# Nanobody variants against a DUF2188 domain-containing protein

The target was a DUF2188 domain-containing protein from Actinomycetes, possibly just one domain of it, and the binder was a nanobody.

Target sequence: MRGDIETYFEDGRWKNRVEGNDQASSTHLNKEEASADGREMAIVHAVDHITRNRDGTISEHDVYPRGRDPHTGGGVTRAHRR

Starting nanobody: QVQLQESGGGLVQAGGSLRLSCAVSGSISSINIIDWYRQAPGKQRELVASLNRYGSTGYADSVKGRFTITRDNAKNTVYLQMNSLKPEDTAVYYCHAISMGPDWSLPQKEYWGQGTQVTVSS

The predicted pose of the binder on its target:
Amino acid sequence: MRGDIETYFEDGRWKNRVEGNDQASSTHLNKEEASADGREMAIVHAVDHITRNRDGTISEHDVYPRGRDPHTGGGVTRAHRR
Amino acid sequence: QVQLQESGGGLVQAGGSLRLSCAVSGSISSINIIDWYRQAPGKQRELVASLNRYGSTGYADSVKGRFTITRDNAKNTVYLQMNSLKPEDTAVYYCHAISMGPDWSLPQKEYWGQGTQVTVSS
Repeated sequence: MRGDIETYFEDGRWKNRVEGNDQASSTHLNKEEASADGREMAIVHAVDHITRNRDGTISEHDVYPRGRDPHTGGGVTRAHRR
Repeated sequence: QVQLQESGGGLVQAGGSLRLSCAVSGSISSINIIDWYRQAPGKQRELVASLNRYGSTGYADSVKGRFTITRDNAKNTVYLQMNSLKPEDTAVYYCHAISMGPDWSLPQKEYWGQGTQVTVSS
């Protein structure tokens, strides 16, 4: 359901993929380019962006929430008229 | 579809130069990266040089300062200028392209040329 974006290093190249896919969606010359493109896609699609170190551990996890959601507990409590 | 056709290989003496060409045709607007790979007998194929759609380049340590990748957009052709050639540069050189589909969530596609032989004599 969520199409979180993963920026990772594989076969000497920095890549992006939808988390869970075996194949990359894009390949880049360096981490900066890969992460920038991955972040833009995560923003556009309102999903998380996970950046991994060369060893596979997570170096950064950015959350891009959907717009306001009236069902979330994090919303502002509104005053009710009596 | 993308098609890649290499040319410019041949026999050259050590210290010499060659320029390889990779003619690109088909759905070229979707190409994100073009690479040169090489494969010597008995070795794994190795990445030599890369050029992205924005003009940034990358090189293997073994060729830095000797090889230069460039693009001629008018001819849809990518070049590998190889200077100060060594016998260790002897290999089949492959042009390689990576393209993105119309939806980035879909897998990227890779295309390979047939290769061109470079032989550097001592």

The site spanned target residues Q23 to L29, a short strand and its flanking loops. Nearby lay strand residues I5, R13 and V18 and helix residues E33, M41 and H45. Numbering is sequential along each chain, with no antibody scheme applied.

All structures, and all verdicts on whether binding rose, fell or held, were computed rather than measured. Each variant was built on and compared with the baseline, the best design up to that point.

## CDR1, CDR2 and the surface around target R13

In silico, I33L in CDR1 improved affinity over the starting design. Isoleucine had packed against target T27 and H28, whereas leucine lay against T27 and L29, and binder S50 gained a hydrogen bond to target R13. Branching farther from the backbone may have helped it reach the hydrophobic L29. This became the baseline.

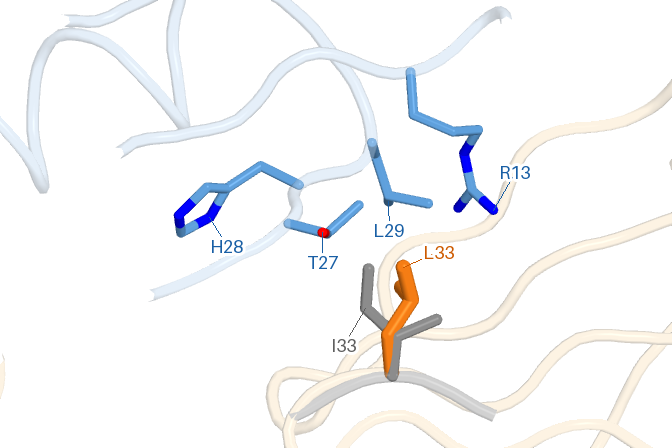
I33L, with the old side chain gray, the new one orange, and target R13, T27, H28 and L29 blue. Dashes in these pictures mark polar contacts in a single prediction; the description keeps to bonds found in a majority of the models.

Relative to that baseline, S50R+I98F was predicted to disfavor complex formation severely. CDR2's S50 had bonded to target R13 and CDR3's I98 had rested on target T27, but the variant had no reliable docked arrangement. Either an arginine facing another arginine or a bulky ring could have been responsible. Neither was kept.

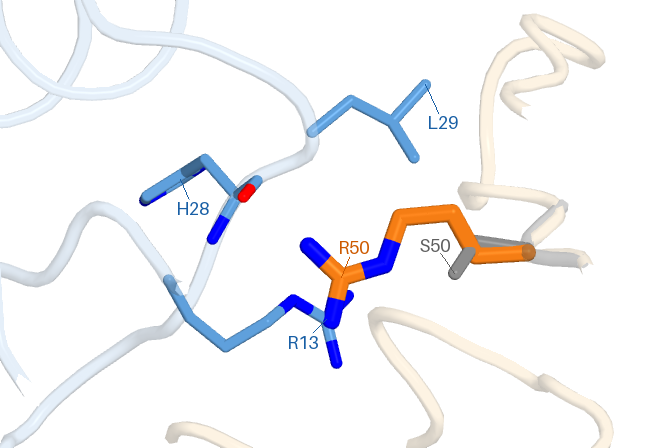
S50R overlaid on the baseline's pose, near target R13, H28 and L29.

## CDR3 and the patch around target V18

The S105W variant was predicted to engage the target about as strongly as the baseline. This CDR3 position kept its backbone hydrogen bond to target N21, and the indole added packing on target R2 and V18. The extra contact brought no evident benefit, so serine stayed.

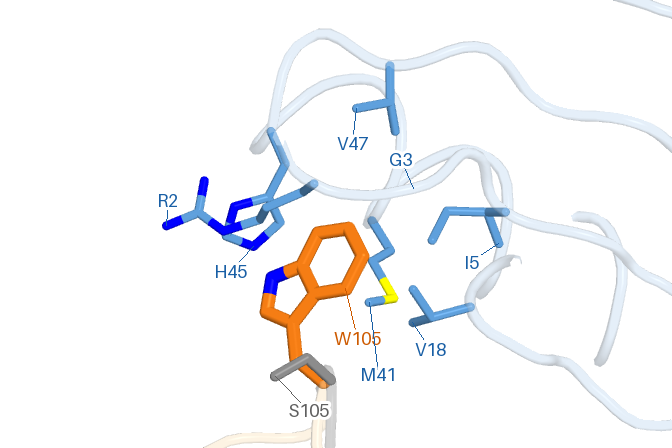
S105W with surrounding target residues, including R2, V18 and H45.

W104Y, modelled in complex with the target, was seemingly a stronger binder. In the current baseline, this CDR3 tryptophan had packed only on target M41. Tyrosine contacted target I5, V18, M41 and H45, kept the backbone bond to S25, and hydrogen-bonded to the G3 backbone. A smaller ring with a polar tip apparently suited this largely hydrophobic patch, and Y104 was carried forward.

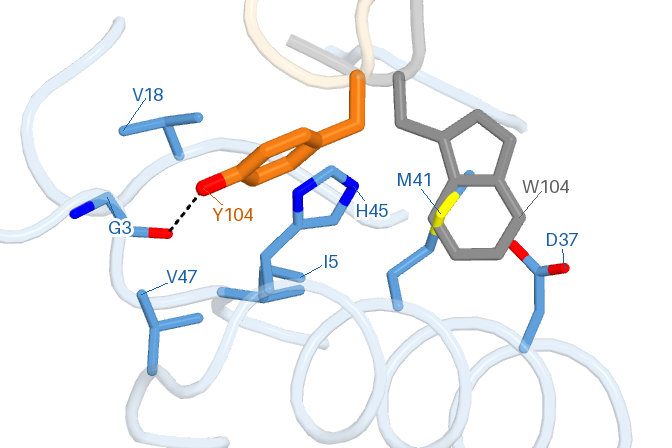
W104Y among target G3, I5, V18, M41 and H45.

Carrying M100E in CDR3, the modelled complex appeared about as stable as the baseline. Glutamate packed on target S26 as methionine had, probably through its methylene groups. However, its charge sat near the similarly negative target D37, and binder N32 lost its bond to the target T27 backbone. The baseline was unchanged.

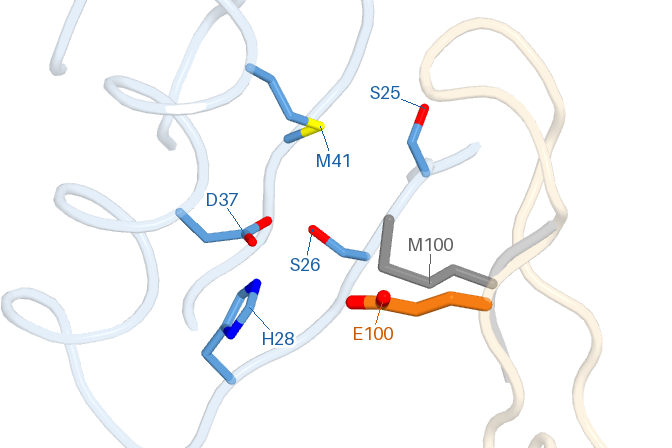
M100E near target S26, D37 and M41.

## The CDRs along target S25 to L29

With L33F+T57S+M100L, computed affinity fell far below the baseline. Binder L33 had packed on target T27, H28 and L29, CDR2's T57 had grazed target L29, and M100 had lain on target S26. No dependable pose remained. Phenylalanine may have crowded position 33, but the three effects could not be separated, and all were dropped.

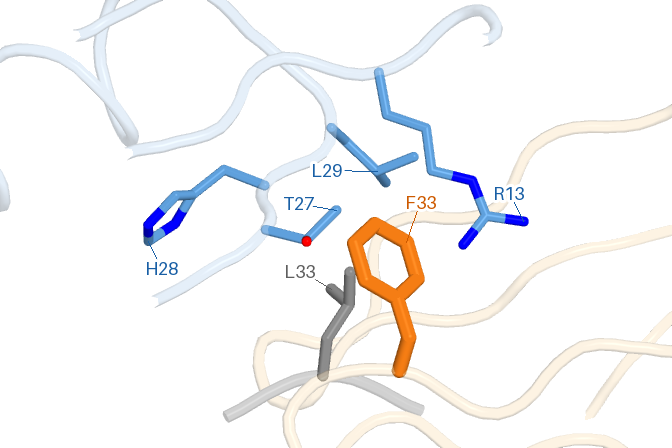
L33F beside target R13, T27, H28 and L29.

I98R was predicted to disfavor complex formation and was rejected. Arginine still packed on target T27, but it brought a positive charge close to target R13, and binder L33 lost contact with target H28. Repulsion was a plausible cause, suggesting that an uncharged side chain belonged here.

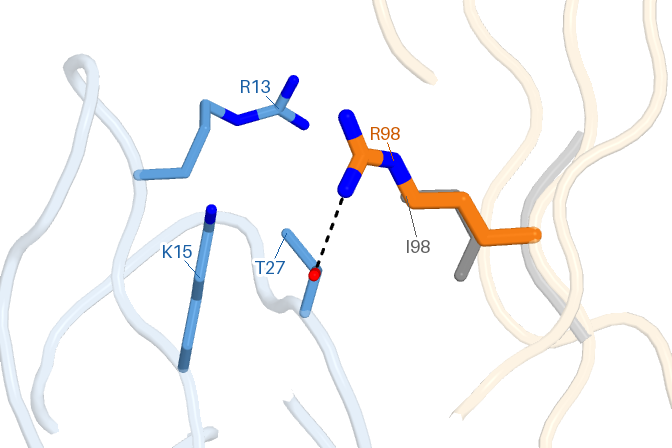
I98R near target R13, K15 and T27.

The S56K+I98L+Y104W variant engaged the target less strongly in the prediction and was set aside. CDR2 position 56 still only skimmed target L29 and E33, and L98 still packed on target T27, although binder L33 lost target H28. Tryptophan at 104 lay against target N16, S25 and M41, giving up the G3 bond and the packing on I5, V18 and H45. That matched the earlier preference for tyrosine, though the other replacements may have contributed.

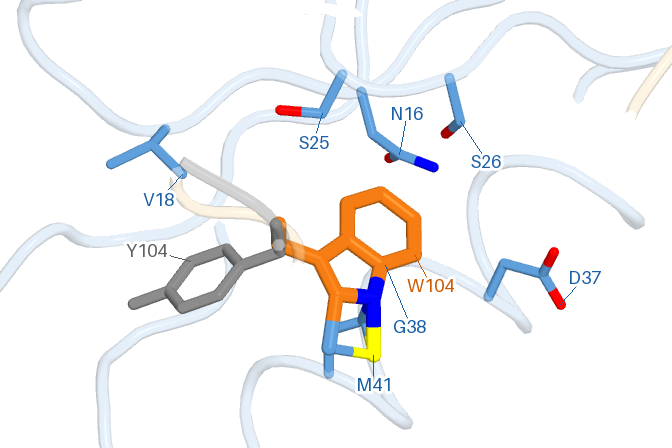
Y104W with target N16, V18, S25 and M41.

Modelled with the target, S105R+P107S was seemingly no different as a binder. Arginine packed on target V18, which serine had only brushed, while replacing CDR3's proline reduced packing on target Q23 to a light touch. A gain and a loss may have cancelled, or neither mattered much. The pair was not adopted.

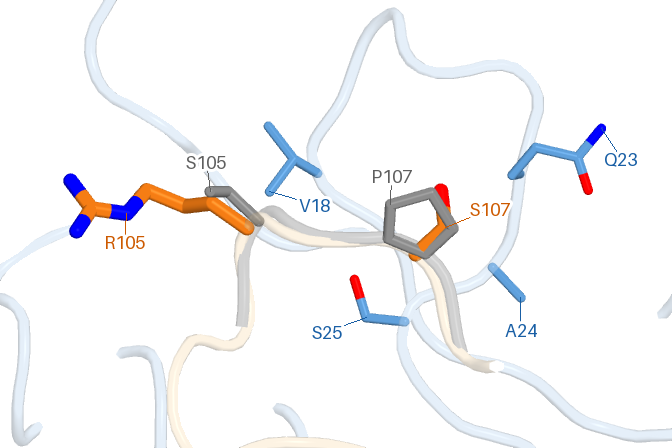
S105R+P107S alongside target V18, Q23, A24 and S25.

Carrying L33P+N52V, the computed complex appeared far less stable, and the pair was discarded. Binder L33 had covered target T27 to L29, while CDR2's N52 had packed on target L29 and hydrogen-bonded to target E33. The variant found no convincing pose. Proline restricts the backbone and valine has no side-chain hydrogen-bond donor, so either could have hurt.

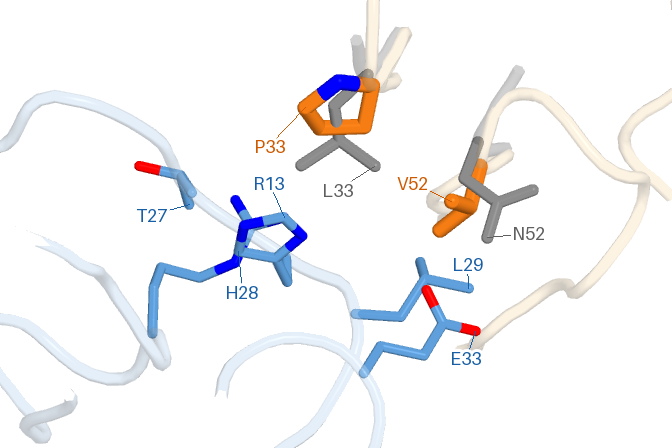
L33P+N52V overlaid on the baseline's pose, near target T27, H28, L29 and E33.

In silico, M100E+L106T improved affinity and became the new baseline. E100 kept the packing on target S26, this time without a close approach to target D37. CDR3 position 106 went from a backbone hydrogen bond with target S25 to marginal contact, so the contacts did not explain the gain. Since M100E alone had been neutral, threonine or the pairing probably mattered.

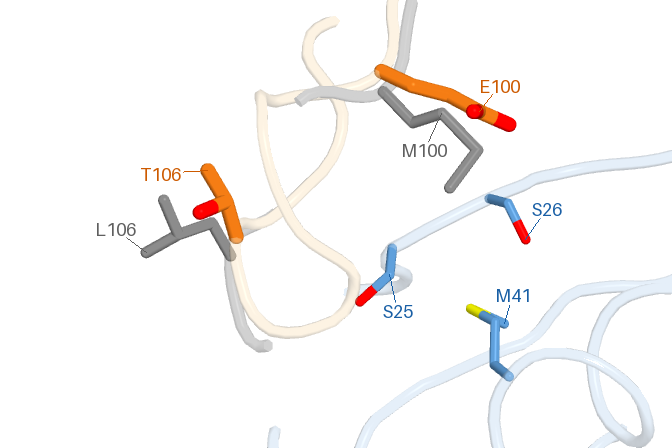
M100E+L106T near target S25, S26 and M41.

## CDR2 near target L29 and E33, with the flanking loops

G58N in CDR2 seemed to leave predicted complex formation unaffected. Glycine had hardly reached target L29, whereas asparagine hydrogen-bonded to its backbone. Such a bond may do little more than replace one to water. Glycine remained in the baseline.

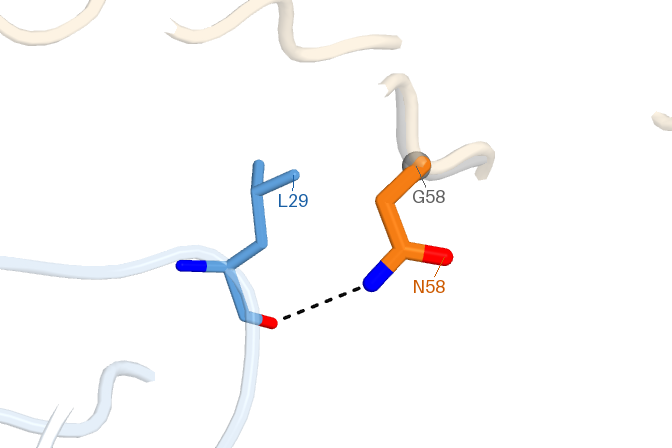
G58N next to target L29.

The S50N+P107F variant was predicted to engage the target far less strongly and was dropped. It altered both the serine bonded to target R13 and the proline resting on target Q23, and no trustworthy pose emerged. Both new side chains were larger, so crowding was possible at either place.

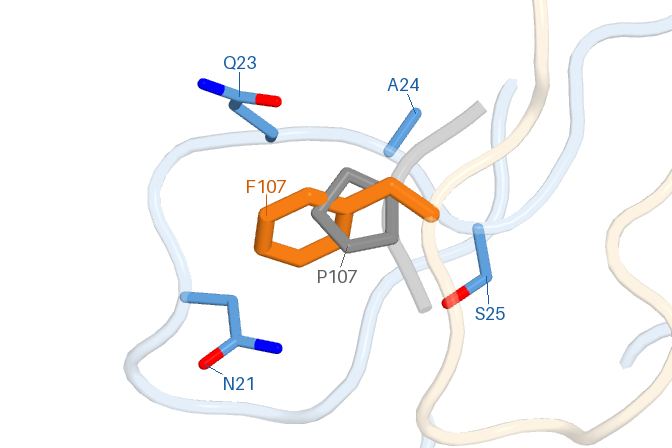
P107F near target N21, Q23, A24 and S25.

S56E+E100D, as modelled, was seemingly a weaker binder and was not kept. Serine had only skimmed target L29 and E33, but glutamate placed a negative charge beside that acidic E33. The shorter aspartate at 100 also lost the packing on target S26. Repulsion, reduced reach or both could have accounted for the decline.

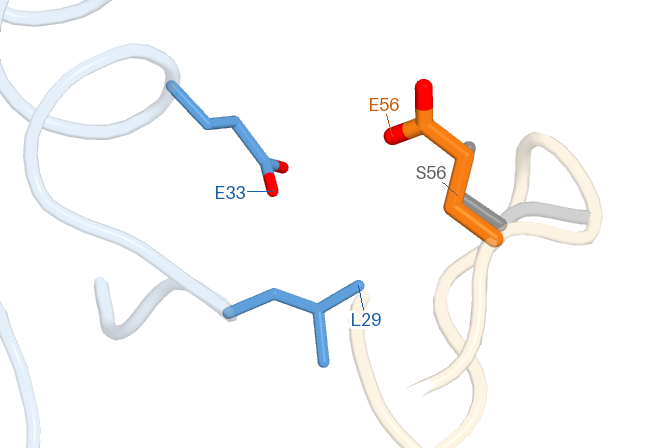
S56E facing target L29 and E33.

Carrying L33W+N52L, the predicted complex appeared far less stable, and the baseline stood. Both original residues had packed on target L29, with L33 also on target T27 and N52 bonded to target E33. No credible pose formed. Tryptophan was perhaps too large, and leucine could not supply the hydrogen bond, but neither was tested alone.

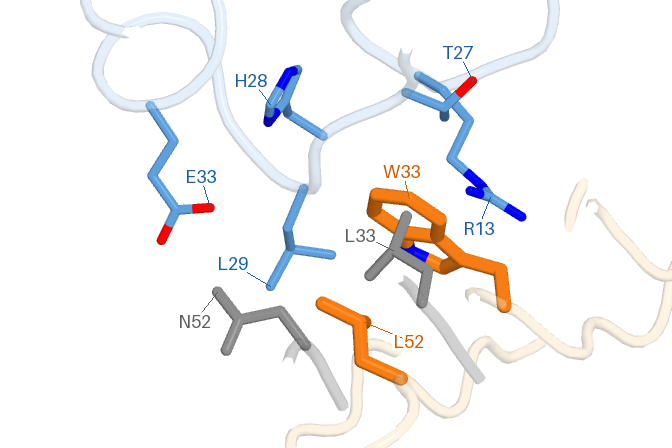
L33W+N52L with target R13, T27, H28, L29 and E33.

Computed affinity for T57K was on par with the baseline. Lysine, like threonine, made only glancing contact with target L29. This CDR2 position was probably exposed enough to tolerate a long, charged side chain. Threonine stayed.

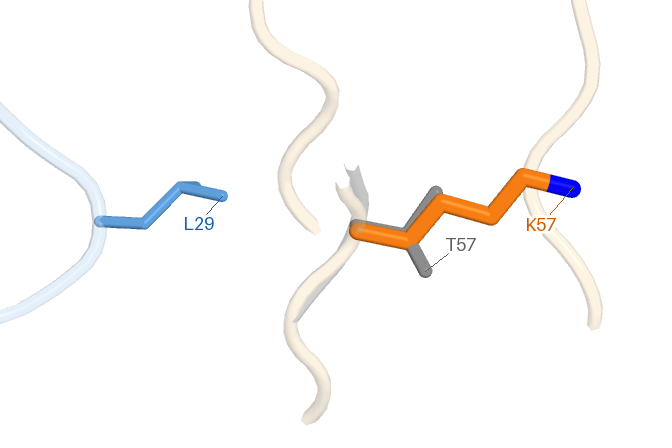
T57K beside target L29.

## CDR2 and CDR3 across the site

Y54G+G58N+S105W seemed to leave complex formation unaffected in the model and was not adopted. CDR2 position 54 had no consistent target contact as either residue, which may be why its ring was dispensable. N58 packed on target L29 and bonded to its backbone. W105 merely brushed target V18, N21, S25 and H45, little more than serine had.

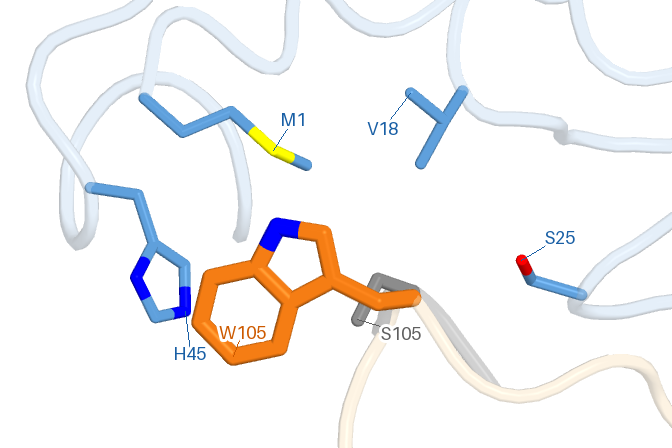
S105W in the Y54G+G58N+S105W variant, with target M1, V18, S25 and H45.

The T57S+G58N+S105W variant was predicted to engage the target more strongly and became the baseline. S57 still only grazed target L29, and N58 again packed on and bonded to it. This time W105 lay against target M1 and R2, binder Y104 also reached R2, and binder T106 made a backbone bond to target S25. Broader CDR3 contact may have helped. G58N and S105W had each been neutral alone, however, and no single replacement could be credited.

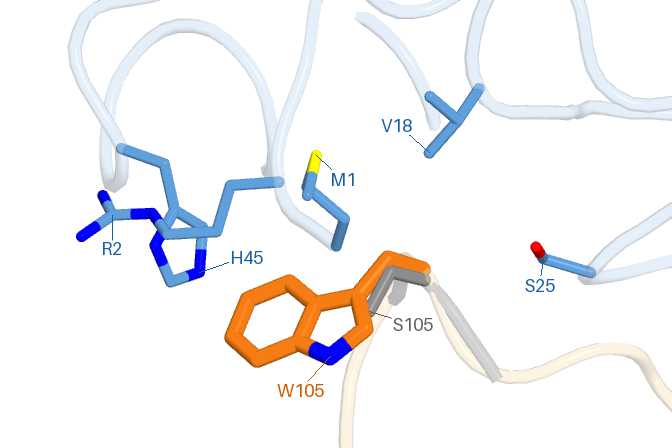
S105W in the T57S+G58N+S105W variant, with target M1, R2, V18, S25 and H45.

W105D+Q108G, modelled with the target, was seemingly a far weaker binder and was rejected. CDR3's Q108 had packed along target A24 to S26 and hydrogen-bonded to both the backbone and side chain of target T27. Glycine retained only the backbone bond to A24. Aspartate lost the packing on target M1 and R2, Y104 also lost R2, and binder E100 came near target D37. New bonds from binder N32 to target H28 and binder G101 to target S25 evidently did not compensate. Losing glutamine's network was a likely cause, though it was not isolated.

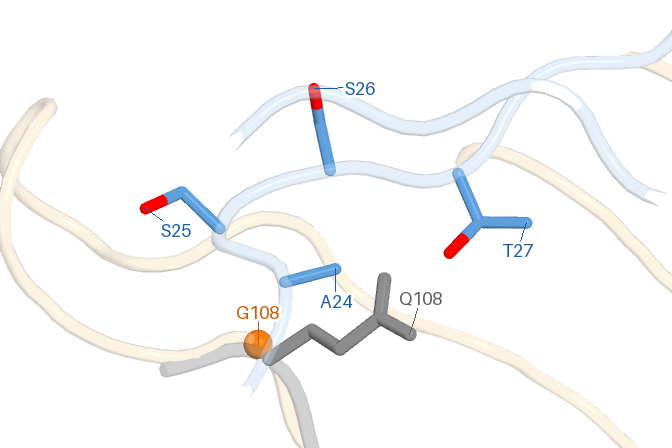
Q108G along target A24, S25, S26 and T27.

## What this target wants from a binder

The best design carried I33L+T57S+G58N+M100E+W104Y+S105W+L106T. It was predicted to bind far better than the starting nanobody, with a confidently modelled interface.

Final nanobody: QVQLQESGGGLVQAGGSLRLSCAVSGSISSINLIDWYRQAPGKQRELVASLNRYGSSNYADSVKGRFTITRDNAKNTVYLQMNSLKPEDTAVYYCHAISEGPDYWTPQKEYWGQGTQVTVSS

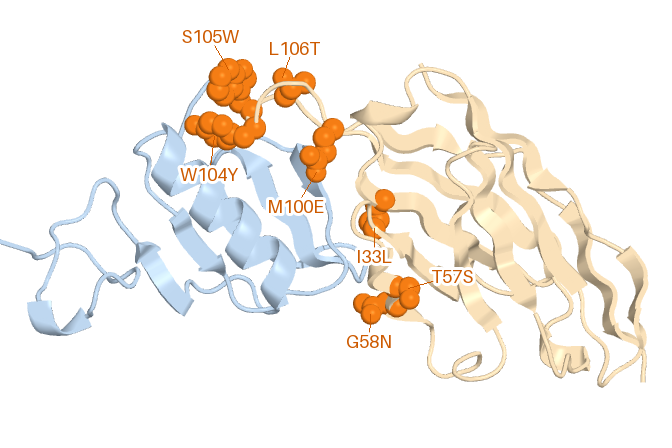
The whole final complex, with the target pale blue, the binder pale orange and side chains that differ from the start as orange spheres.

The predictions favored leucine at binder position 33, against target T27 and L29, and tyrosine at 104, reaching target I5, V18, M41 and H45 while bonding to the G3 backbone. These were the two replacements that helped on their own. Binder E100, T106, S57, N58 and W105 were favored only in combinations.

The rest of the modelled interface rested on retained residues. Target R13 was held by a salt bridge from binder D35, hydrogen bonds from binder Y37 and S50, and packing from binder L47. Target T27 met the hydrophobic binder I98 and the hydrogen-bonding amides of binder N32 and Q108, while binder N52 supplied an amide for target E33. Binder positions 54 and 57 appeared tolerant.

The predictions argued against positive charge near target R13 and, less clearly, against an acid at binder position 56 beside target E33. Variants with aromatics or proline at 33, larger residues at 50, aliphatic residues at 52 or glycine at 108 all fared much worse, although each also carried other replacements.